Mutating a minibinder against a DUF3343 domain protein

The target was a DUF3343 domain-containing protein from Bacillota: MTMLAVFRSRAQALDALSLLKGAGVPSQAVSTPKEAGIGCGVSVKFDCNFFPRVRPLLAGRRYSAFWGYLRICGGAFVRV

The starting binder was a 90-residue minibinder: SLLLFPKMNLKNIVKLFKEQKKIVKFARKNMSKKEAEKTIEEATDILIDIVAEMIEQGISVEKAEKVLKKAGGKKMFEVLYAELEYRANQ

Predicted structure:
């Protein structure tokens, strides 16, 4: 099951991607779903199994443009 | 909608990409958080235009990724292409 960490800043998305990959979390930059209604187009995709590791890593960086998490369920996006 | 770069051969596009990547790396290491974010956003706009220009010249997304990966920009390319895809779906 897939989750997205959604950012309103490309610079912060890039930093988060680098942080997660460097911490051994398989992750990828993807287009933010339009359904989220967010003004920035980049999210970081990862498997839900890594959420307990991802959450504290991103929280520790205090990203000012971090919007939140989306979970992909059956083709739909649910804000977590 | 005007291209920042005139039509250029692939060699010059890769050179410009490497220059912007160096600016991003320098900013992350040497600037305050606020200044670095501004500098990185400006460089990212230029990098987006570079990737868009490669695609406009008929370079496939797969080839563009391979070329820029050799220049050390795999993570950067992922971010740039994600932004381009988002813009295309506006």
């Amino acid at each position: 099951m897939t989750m997205l960490a959604v950012f309103r800043s490309r610079a912060q998305a890039l930093d988060a991607l680098s942080l997660l990959k460097g911490a051994g979390v398989p992750s990828q930059a993807v287009s933010t779903p339009k359904e989220a209604g967010i003004g920035c187009g980049v999210s970081v995709k990862f498997d839900c199994n890594f959420f307990p590791r991802v959450r504290p890593l991103l929280a520790g960086r205090r990203y000012s443009a971090f919007w939140g998490y989306l979970r992909i369920c059956g083709g739909a996006f649910v804000r977590v | 909608s005007l291209l920042l770069f005139p039509k250029m051969n692939l060699k010059n596009i890769v050179k410009l990409f490497k220059e912007q990547k160096k600016i991003v790396k320098f900013a992350r290491k040497n600037m305050s958080k606020k200044e670095a974010e501004k500098t990185i956003e400006e460089a990212t706009d230029i990098l987006i235009d570079i990737v868009a220009e490669m695609i406009e010249q008929g370079i496939s997304v797969e080839k563009a990724e391979k070329v820029l990966k050799k220049a050390g920009g795999k993570k950067m390319f992922e971010v740039l292409y994600a932004e381009l895809e988002y813009r295309a779906n506006q």

The site combined a helical stretch of the target, from Arg10 to Lys21, with strand residues including Ala29, Val30 and Val42. The binder met it mainly through helices 2 and 4. Every structure and binding outcome described here was predicted by computation, and none was measured. Each round mutated the best binder so far, called the parent sequence.

Round 1 tried L2K+E41D. The binder's Leu2 sat in a loop with no lasting target contact, while Glu41 in helix 2 hydrogen-bonded to target Ser9 and the backbone of Arg10 and Ala11, and formed a salt bridge with Arg10. This variant was predicted to bind less tightly than the parent sequence. It could not be placed reliably on the target. The shorter aspartate may have fallen short of its partners, but neither mutation was tested alone.

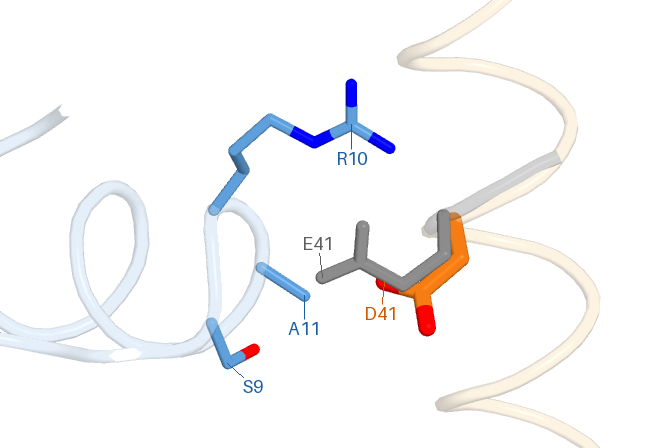
E41D overlaid on the earlier design's pose, with the old side chain gray, the new one orange, and target Ser9, Arg10 and Ala11 blue. Here and below, any dashes link polar atoms that lie close in one sampled model; the text follows the consensus of the predictions, so the two can differ.

Round 2 tried E41D+V79S, pairing the same aspartate with a change in helix 4, where Val79 rested against target Leu14 and Val42. Once both were introduced, the modelled interaction weakened greatly. Again no trustworthy pose emerged. The larger loss suggested that a small, polar serine suited that hydrophobic patch poorly.

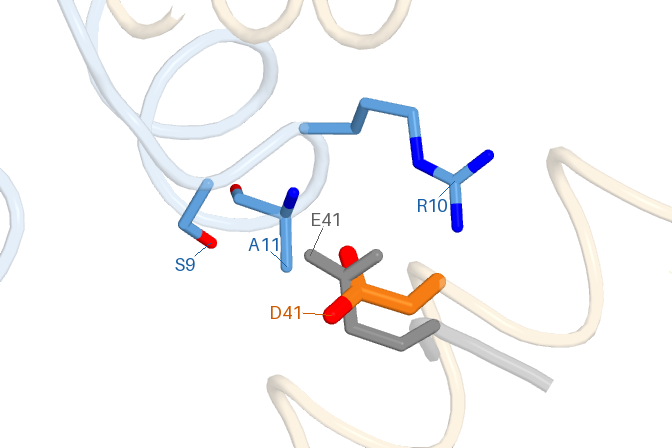
E41D superimposed on the earlier pose, beside target Ser9, Arg10 and Ala11.

Round 3 made N12D+Q20Y in helix 1, where neither original residue consistently touched the target. The pair raised predicted affinity sharply and was carried forward. Asp12 made no steady contact, and Tyr20 only grazed target Leu14. In the binder's helix 2, Asp49 replaced Glu41 as a salt-bridge partner of target Arg10, and Thr44 replaced Ile40 against target Ala11. The binder may have settled differently on the site, since the mutated residues' own contacts hardly explained the gain.

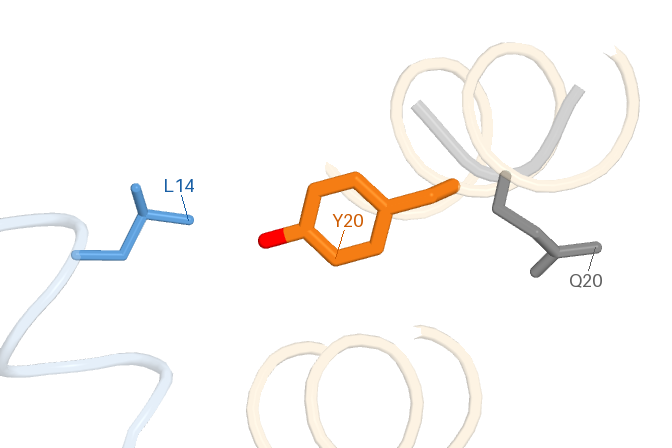
Q20Y shown with target Leu14.

Round 4 tested K75L in helix 4, where the lysine lay against target Leu17, Ser18 and Lys21. The mutant was expected to bind more avidly than the parent sequence, and it became the new parent. Leu75 touched the same residues. It probably kept the useful hydrocarbon contact while removing a positive charge beside the target's Lys21.

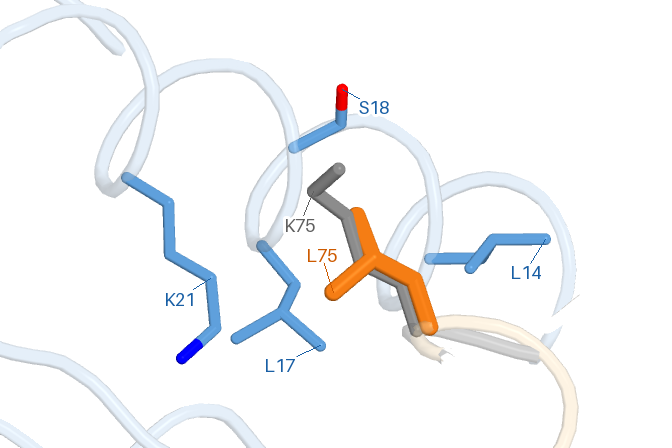
K75L among target Leu14, Leu17, Ser18 and Lys21.

Round 5 tried Y86W, at a helix 4 tyrosine that leaned on target Thr32, Lys34 and Gly41. Taken alone, this variant was predicted to bind about as tightly as the parent sequence, and it was not kept. Trp86 still covered Thr32 and Gly41 and made a backbone hydrogen bond to Lys34, so either aromatic ring seemed to serve.

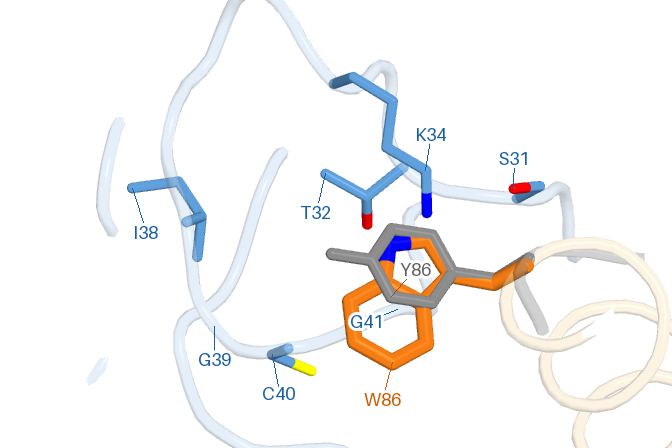
Y86W with target residues including Thr32, Lys34 and Gly41.

Round 6 made I48L in helix 2, where the isoleucine contacted target Arg10. Once it was introduced, the computed interaction persisted essentially unaltered, so Ile48 stayed. Leu48 also lay against Arg10, and binder Asp45 gained a backbone hydrogen bond to that arginine. Hydrophobic side chains of equal size apparently did the same job.

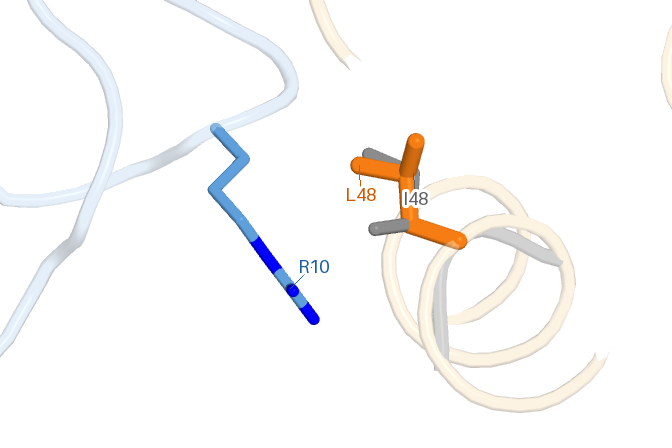
I48L next to target Arg10.

Round 7 tested E78L in helix 4. Glu78 touched target Leu17 and Ala29, formed a salt bridge with Lys21 and hydrogen-bonded to the Ala29 backbone. The mutation lowered predicted affinity severely. Leu78 retained only the Leu17 contact, and binder Tyr86 came away from target Lys34. Leucine can neither pair with a charge nor accept a hydrogen bond through its side chain, which likely explained the loss.

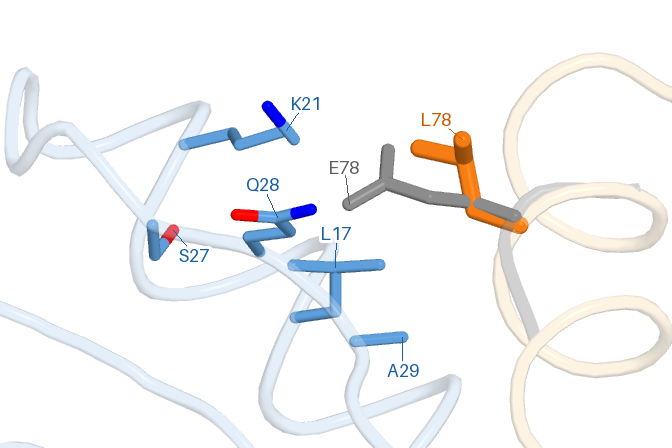
E78L with nearby target residues, including Leu17, Lys21 and Ala29.

Round 8 changed the binder's C-terminus with N89E+Q90D. Asn89, at the end of helix 4, made a backbone hydrogen bond to target Lys34, which Gln90 only brushed. The mutant was expected to bind much as the parent sequence did and was set aside. Glu89 kept that bond and added another to target Ser31, while Asp90 had no steady partner. The extra hydrogen bond brought no evident benefit.

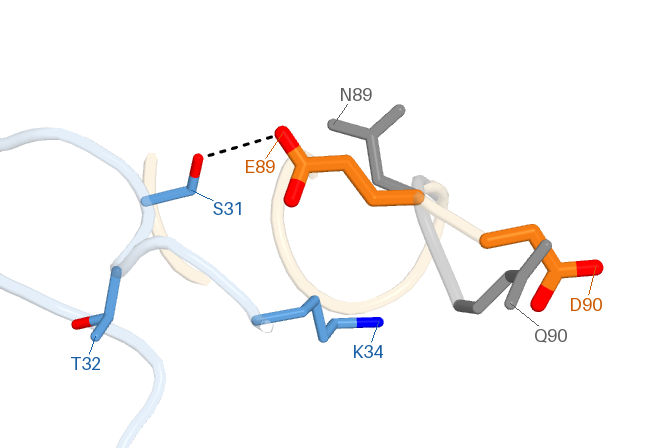
N89E+Q90D near target Ser31, Thr32 and Lys34.

Round 9 tried V79L, enlarging the helix 4 residue that sat on target Leu14 and Val42. Taken alone, the variant was predicted to bind less tightly than the parent sequence. Leu79 kept Leu14 but traded Val42 for Arg10, and binder Ala82, Glu83 and Tyr86 lost packing against target Val42, Arg10 and Thr32, respectively. The longer side chain may have nudged the helix out of place.

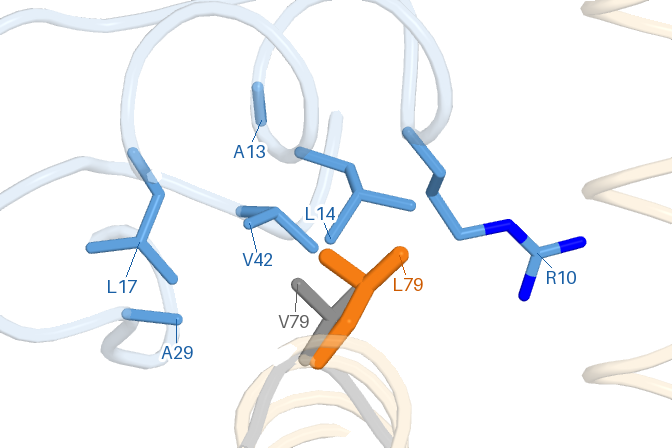
V79L with target residues including Arg10, Leu14 and Val42.

Round 10 combined E41R+E78D. By now binder Glu41 only skimmed target Ser9 and Ala11, whereas Glu78 still bonded to target Lys21 and Ala29. With both introduced, the modelled interaction stayed about as strong, and the parent sequence was retained. Arg41 lay against target Ser9 and hydrogen-bonded to the Arg8 backbone. Asp78 lost the polar bonds and scarcely reached target Leu17 and Ala29. Perhaps a negative charge at position 78 sufficed, or perhaps Arg41 offset a loss.

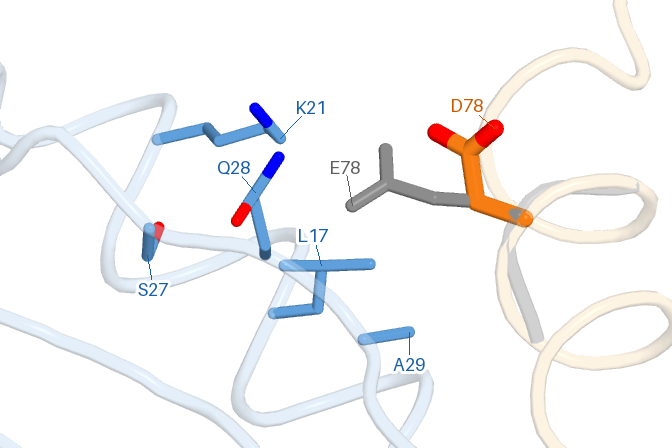
E78D shown with target residues including Leu17, Lys21 and Ala29.

Round 11 made Q90T at the binder's terminal residue, which lightly touched target Lys34. This left predicted affinity about unchanged and was not adopted. Thr90 made the same glancing contact, suggesting that the position contributed little.

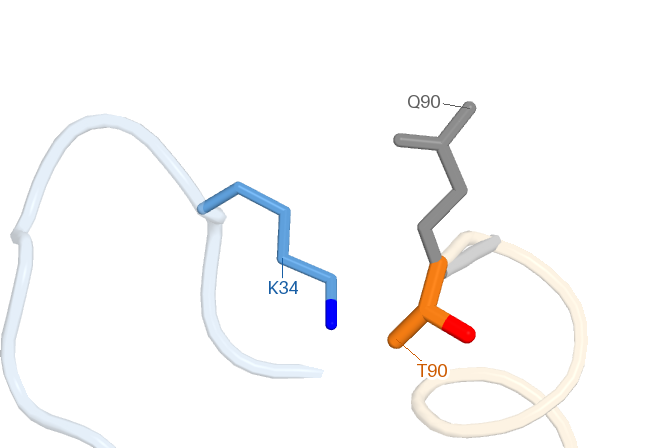
Q90T beside target Lys34.

Round 12 tested E83T in helix 4, where the glutamate lay along target Arg10 and formed a salt bridge with it. The mutant was expected to bind about as avidly as the parent sequence, so Glu83 remained. Thr83 hydrogen-bonded to the arginine, binder Val79 gained contact with it, and binder Arg87 no longer sat near its positive charge. Together these changes may have made up for the salt bridge.

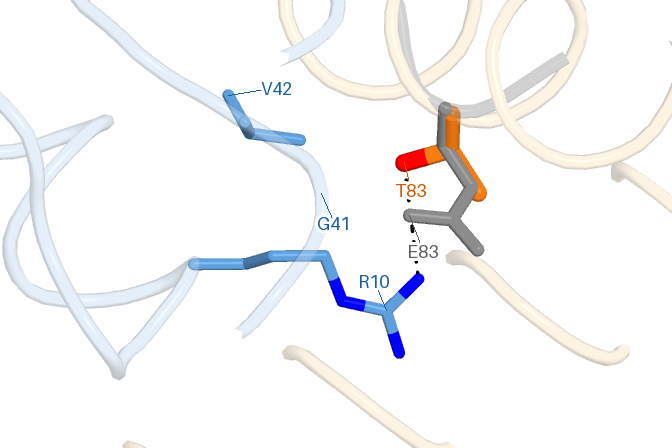
E83T with target Arg10, Gly41 and Val42.

Round 13 tried L75Y+E78V in helix 4. Leu75 rested on target Leu17, Ser18 and Lys21, and Glu78 bonded to Lys21 and the Ala29 backbone. The variant was predicted to bind far less tightly than the parent sequence. Both new residues kept their predecessors' packing partners, but Val78 made no polar bonds, and binder Tyr86 slipped off target Thr32 and Lys34. The resemblance to E78L pointed to the missing carboxylate, although Tyr75 could have contributed.

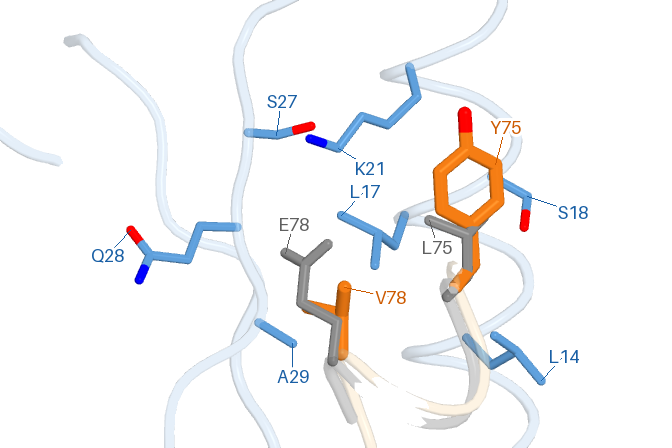
L75Y+E78V with target residues including Leu17, Ser18, Lys21 and Ala29.

Round 14 made E37K+D49I in helix 2. Glu37 hydrogen-bonded to target Gln12 and Ser64, and Asp49 paired with the charge of target Arg10. Once these mutations were introduced, the computed interaction weakened drastically. Lys37 made only faint contact with target Gln12 and Arg62, and Ile49 touched Arg10 without a salt bridge. Removing acids near target arginines was plausibly costly, though the two effects could not be separated.

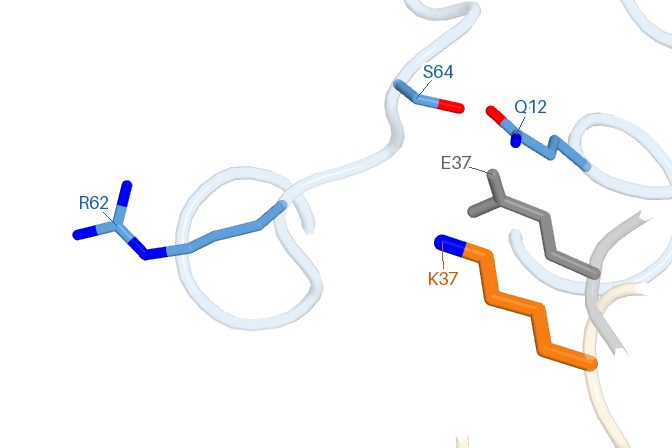
E37K near target Gln12, Arg62 and Ser64.

Round 15 tested E85K+Y86K in helix 4, where Glu85 just reached target Ser31 and Tyr86 covered Thr32, Lys34 and Gly41. The pair lowered predicted affinity. Lys85 had no stable contact, Lys86 merely grazed Ser31, and binder Ala82 lost its hold on target Val42. Since tryptophan had been tolerated at position 86, losing the ring was a likely cause, possibly compounded by the added positive charge.

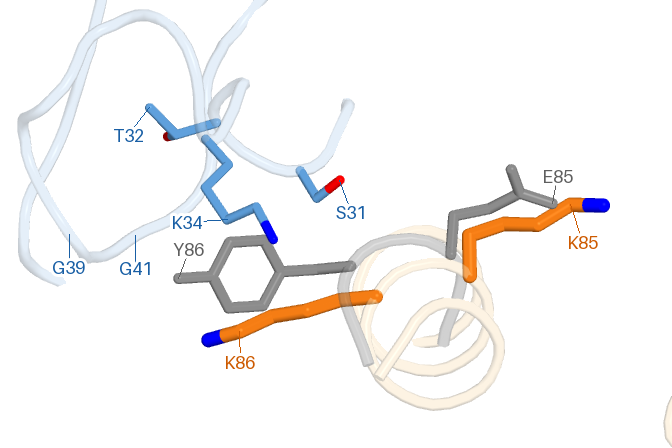
E85K+Y86K with target residues including Ser31, Thr32, Lys34 and Gly41.

Round 16 combined E37H+R87E. Binder Glu37 hydrogen-bonded to target Gln12 and Ser64, while Arg87 in helix 4 sat near the similarly charged target Arg10. The mutant was expected to bind less avidly than the parent sequence. Neither new residue held a contact, the salt bridge from binder Glu78 to target Lys21 disappeared, and packing on target Val42 was lost. Those losses may have outweighed any relief of repulsion.

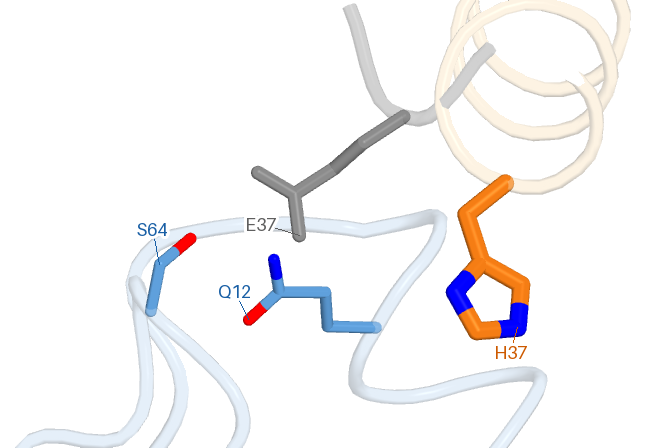
E37H beside target Gln12 and Ser64.

Round 17 tried R87V, changing only that binder arginine near target Arg10. Taken alone, the variant was predicted to bind much less tightly than the parent sequence. Val87 made no steady contact, and binder Asn89 lost its backbone hydrogen bond to target Lys34. The contacts did not readily explain so large a drop. Valine favors helices less than arginine or glutamate does, so it may have unsettled the end of helix 4.

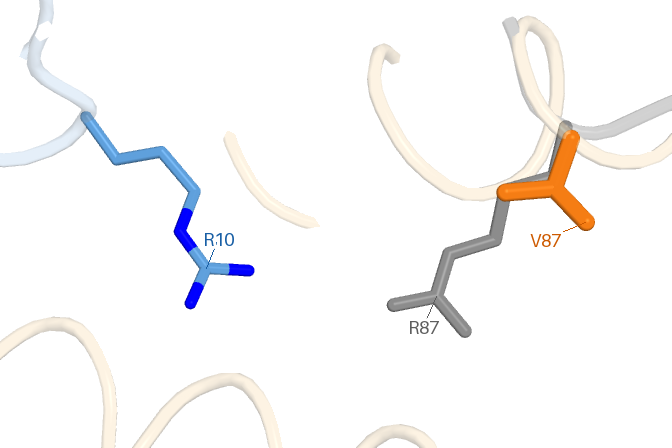
R87V shown with target Arg10.

The best design came from round 4, carried N12D+Q20Y+K75L, and was predicted to bind far better than the starting binder, with a confidently modelled interface: SLLLFPKMNLKDIVKLFKEYKKIVKFARKNMSKKEAEKTIEEATDILIDIVAEMIEQGISVEKAEKVLKKAGGKLMFEVLYAELEYRANQ

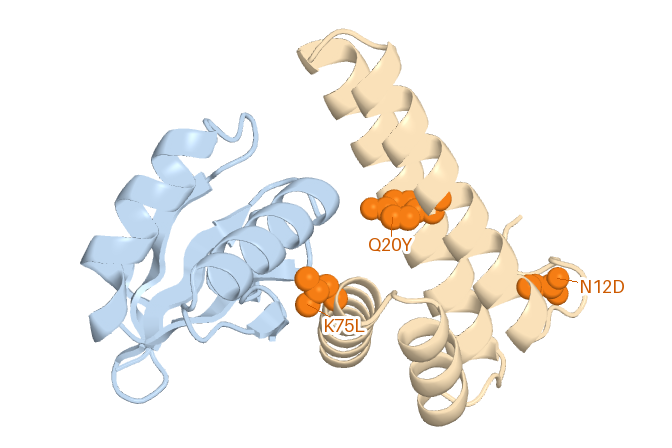
The final complex, with the target pale blue, the binder pale orange and the side chains changed by N12D+Q20Y+K75L as orange spheres.

Overall, the predictions favored a binder whose helix 4 fitted closely over the target's Leu14, Leu17 and Val42. That meant leucine rather than lysine at binder position 75, and a compact valine at 79, supported by Met76 and Ala82, which were never varied. They also favored an acidic residue at 78, facing target Lys21 and the Ala29 backbone, and an aromatic ring at 86 against target Thr32 and Gly41. In helix 1, Asp12 and Tyr20 were favored as a pair despite little direct contact, and Arg28 formed a salt bridge with target Asp15.

Around target Arg10, the best model placed the binder's acidic Asp45, Asp49 and Glu83, although threonine also served at 83, and either isoleucine or leucine supplied packing at 48. Binder Glu37 provided hydrogen bonds to target Gln12 and Ser64, while positions 89 and 90 tolerated the changes tried. The predictions argued against a hydrophobic residue at 78, leucine at 79 and valine at 87, even though the last removed an apparent charge clash. On the weaker evidence of paired mutations, they also discouraged serine at 79, lysine at 86, aspartate at 41 in the starting binder, and giving up the acids at 37 and 49.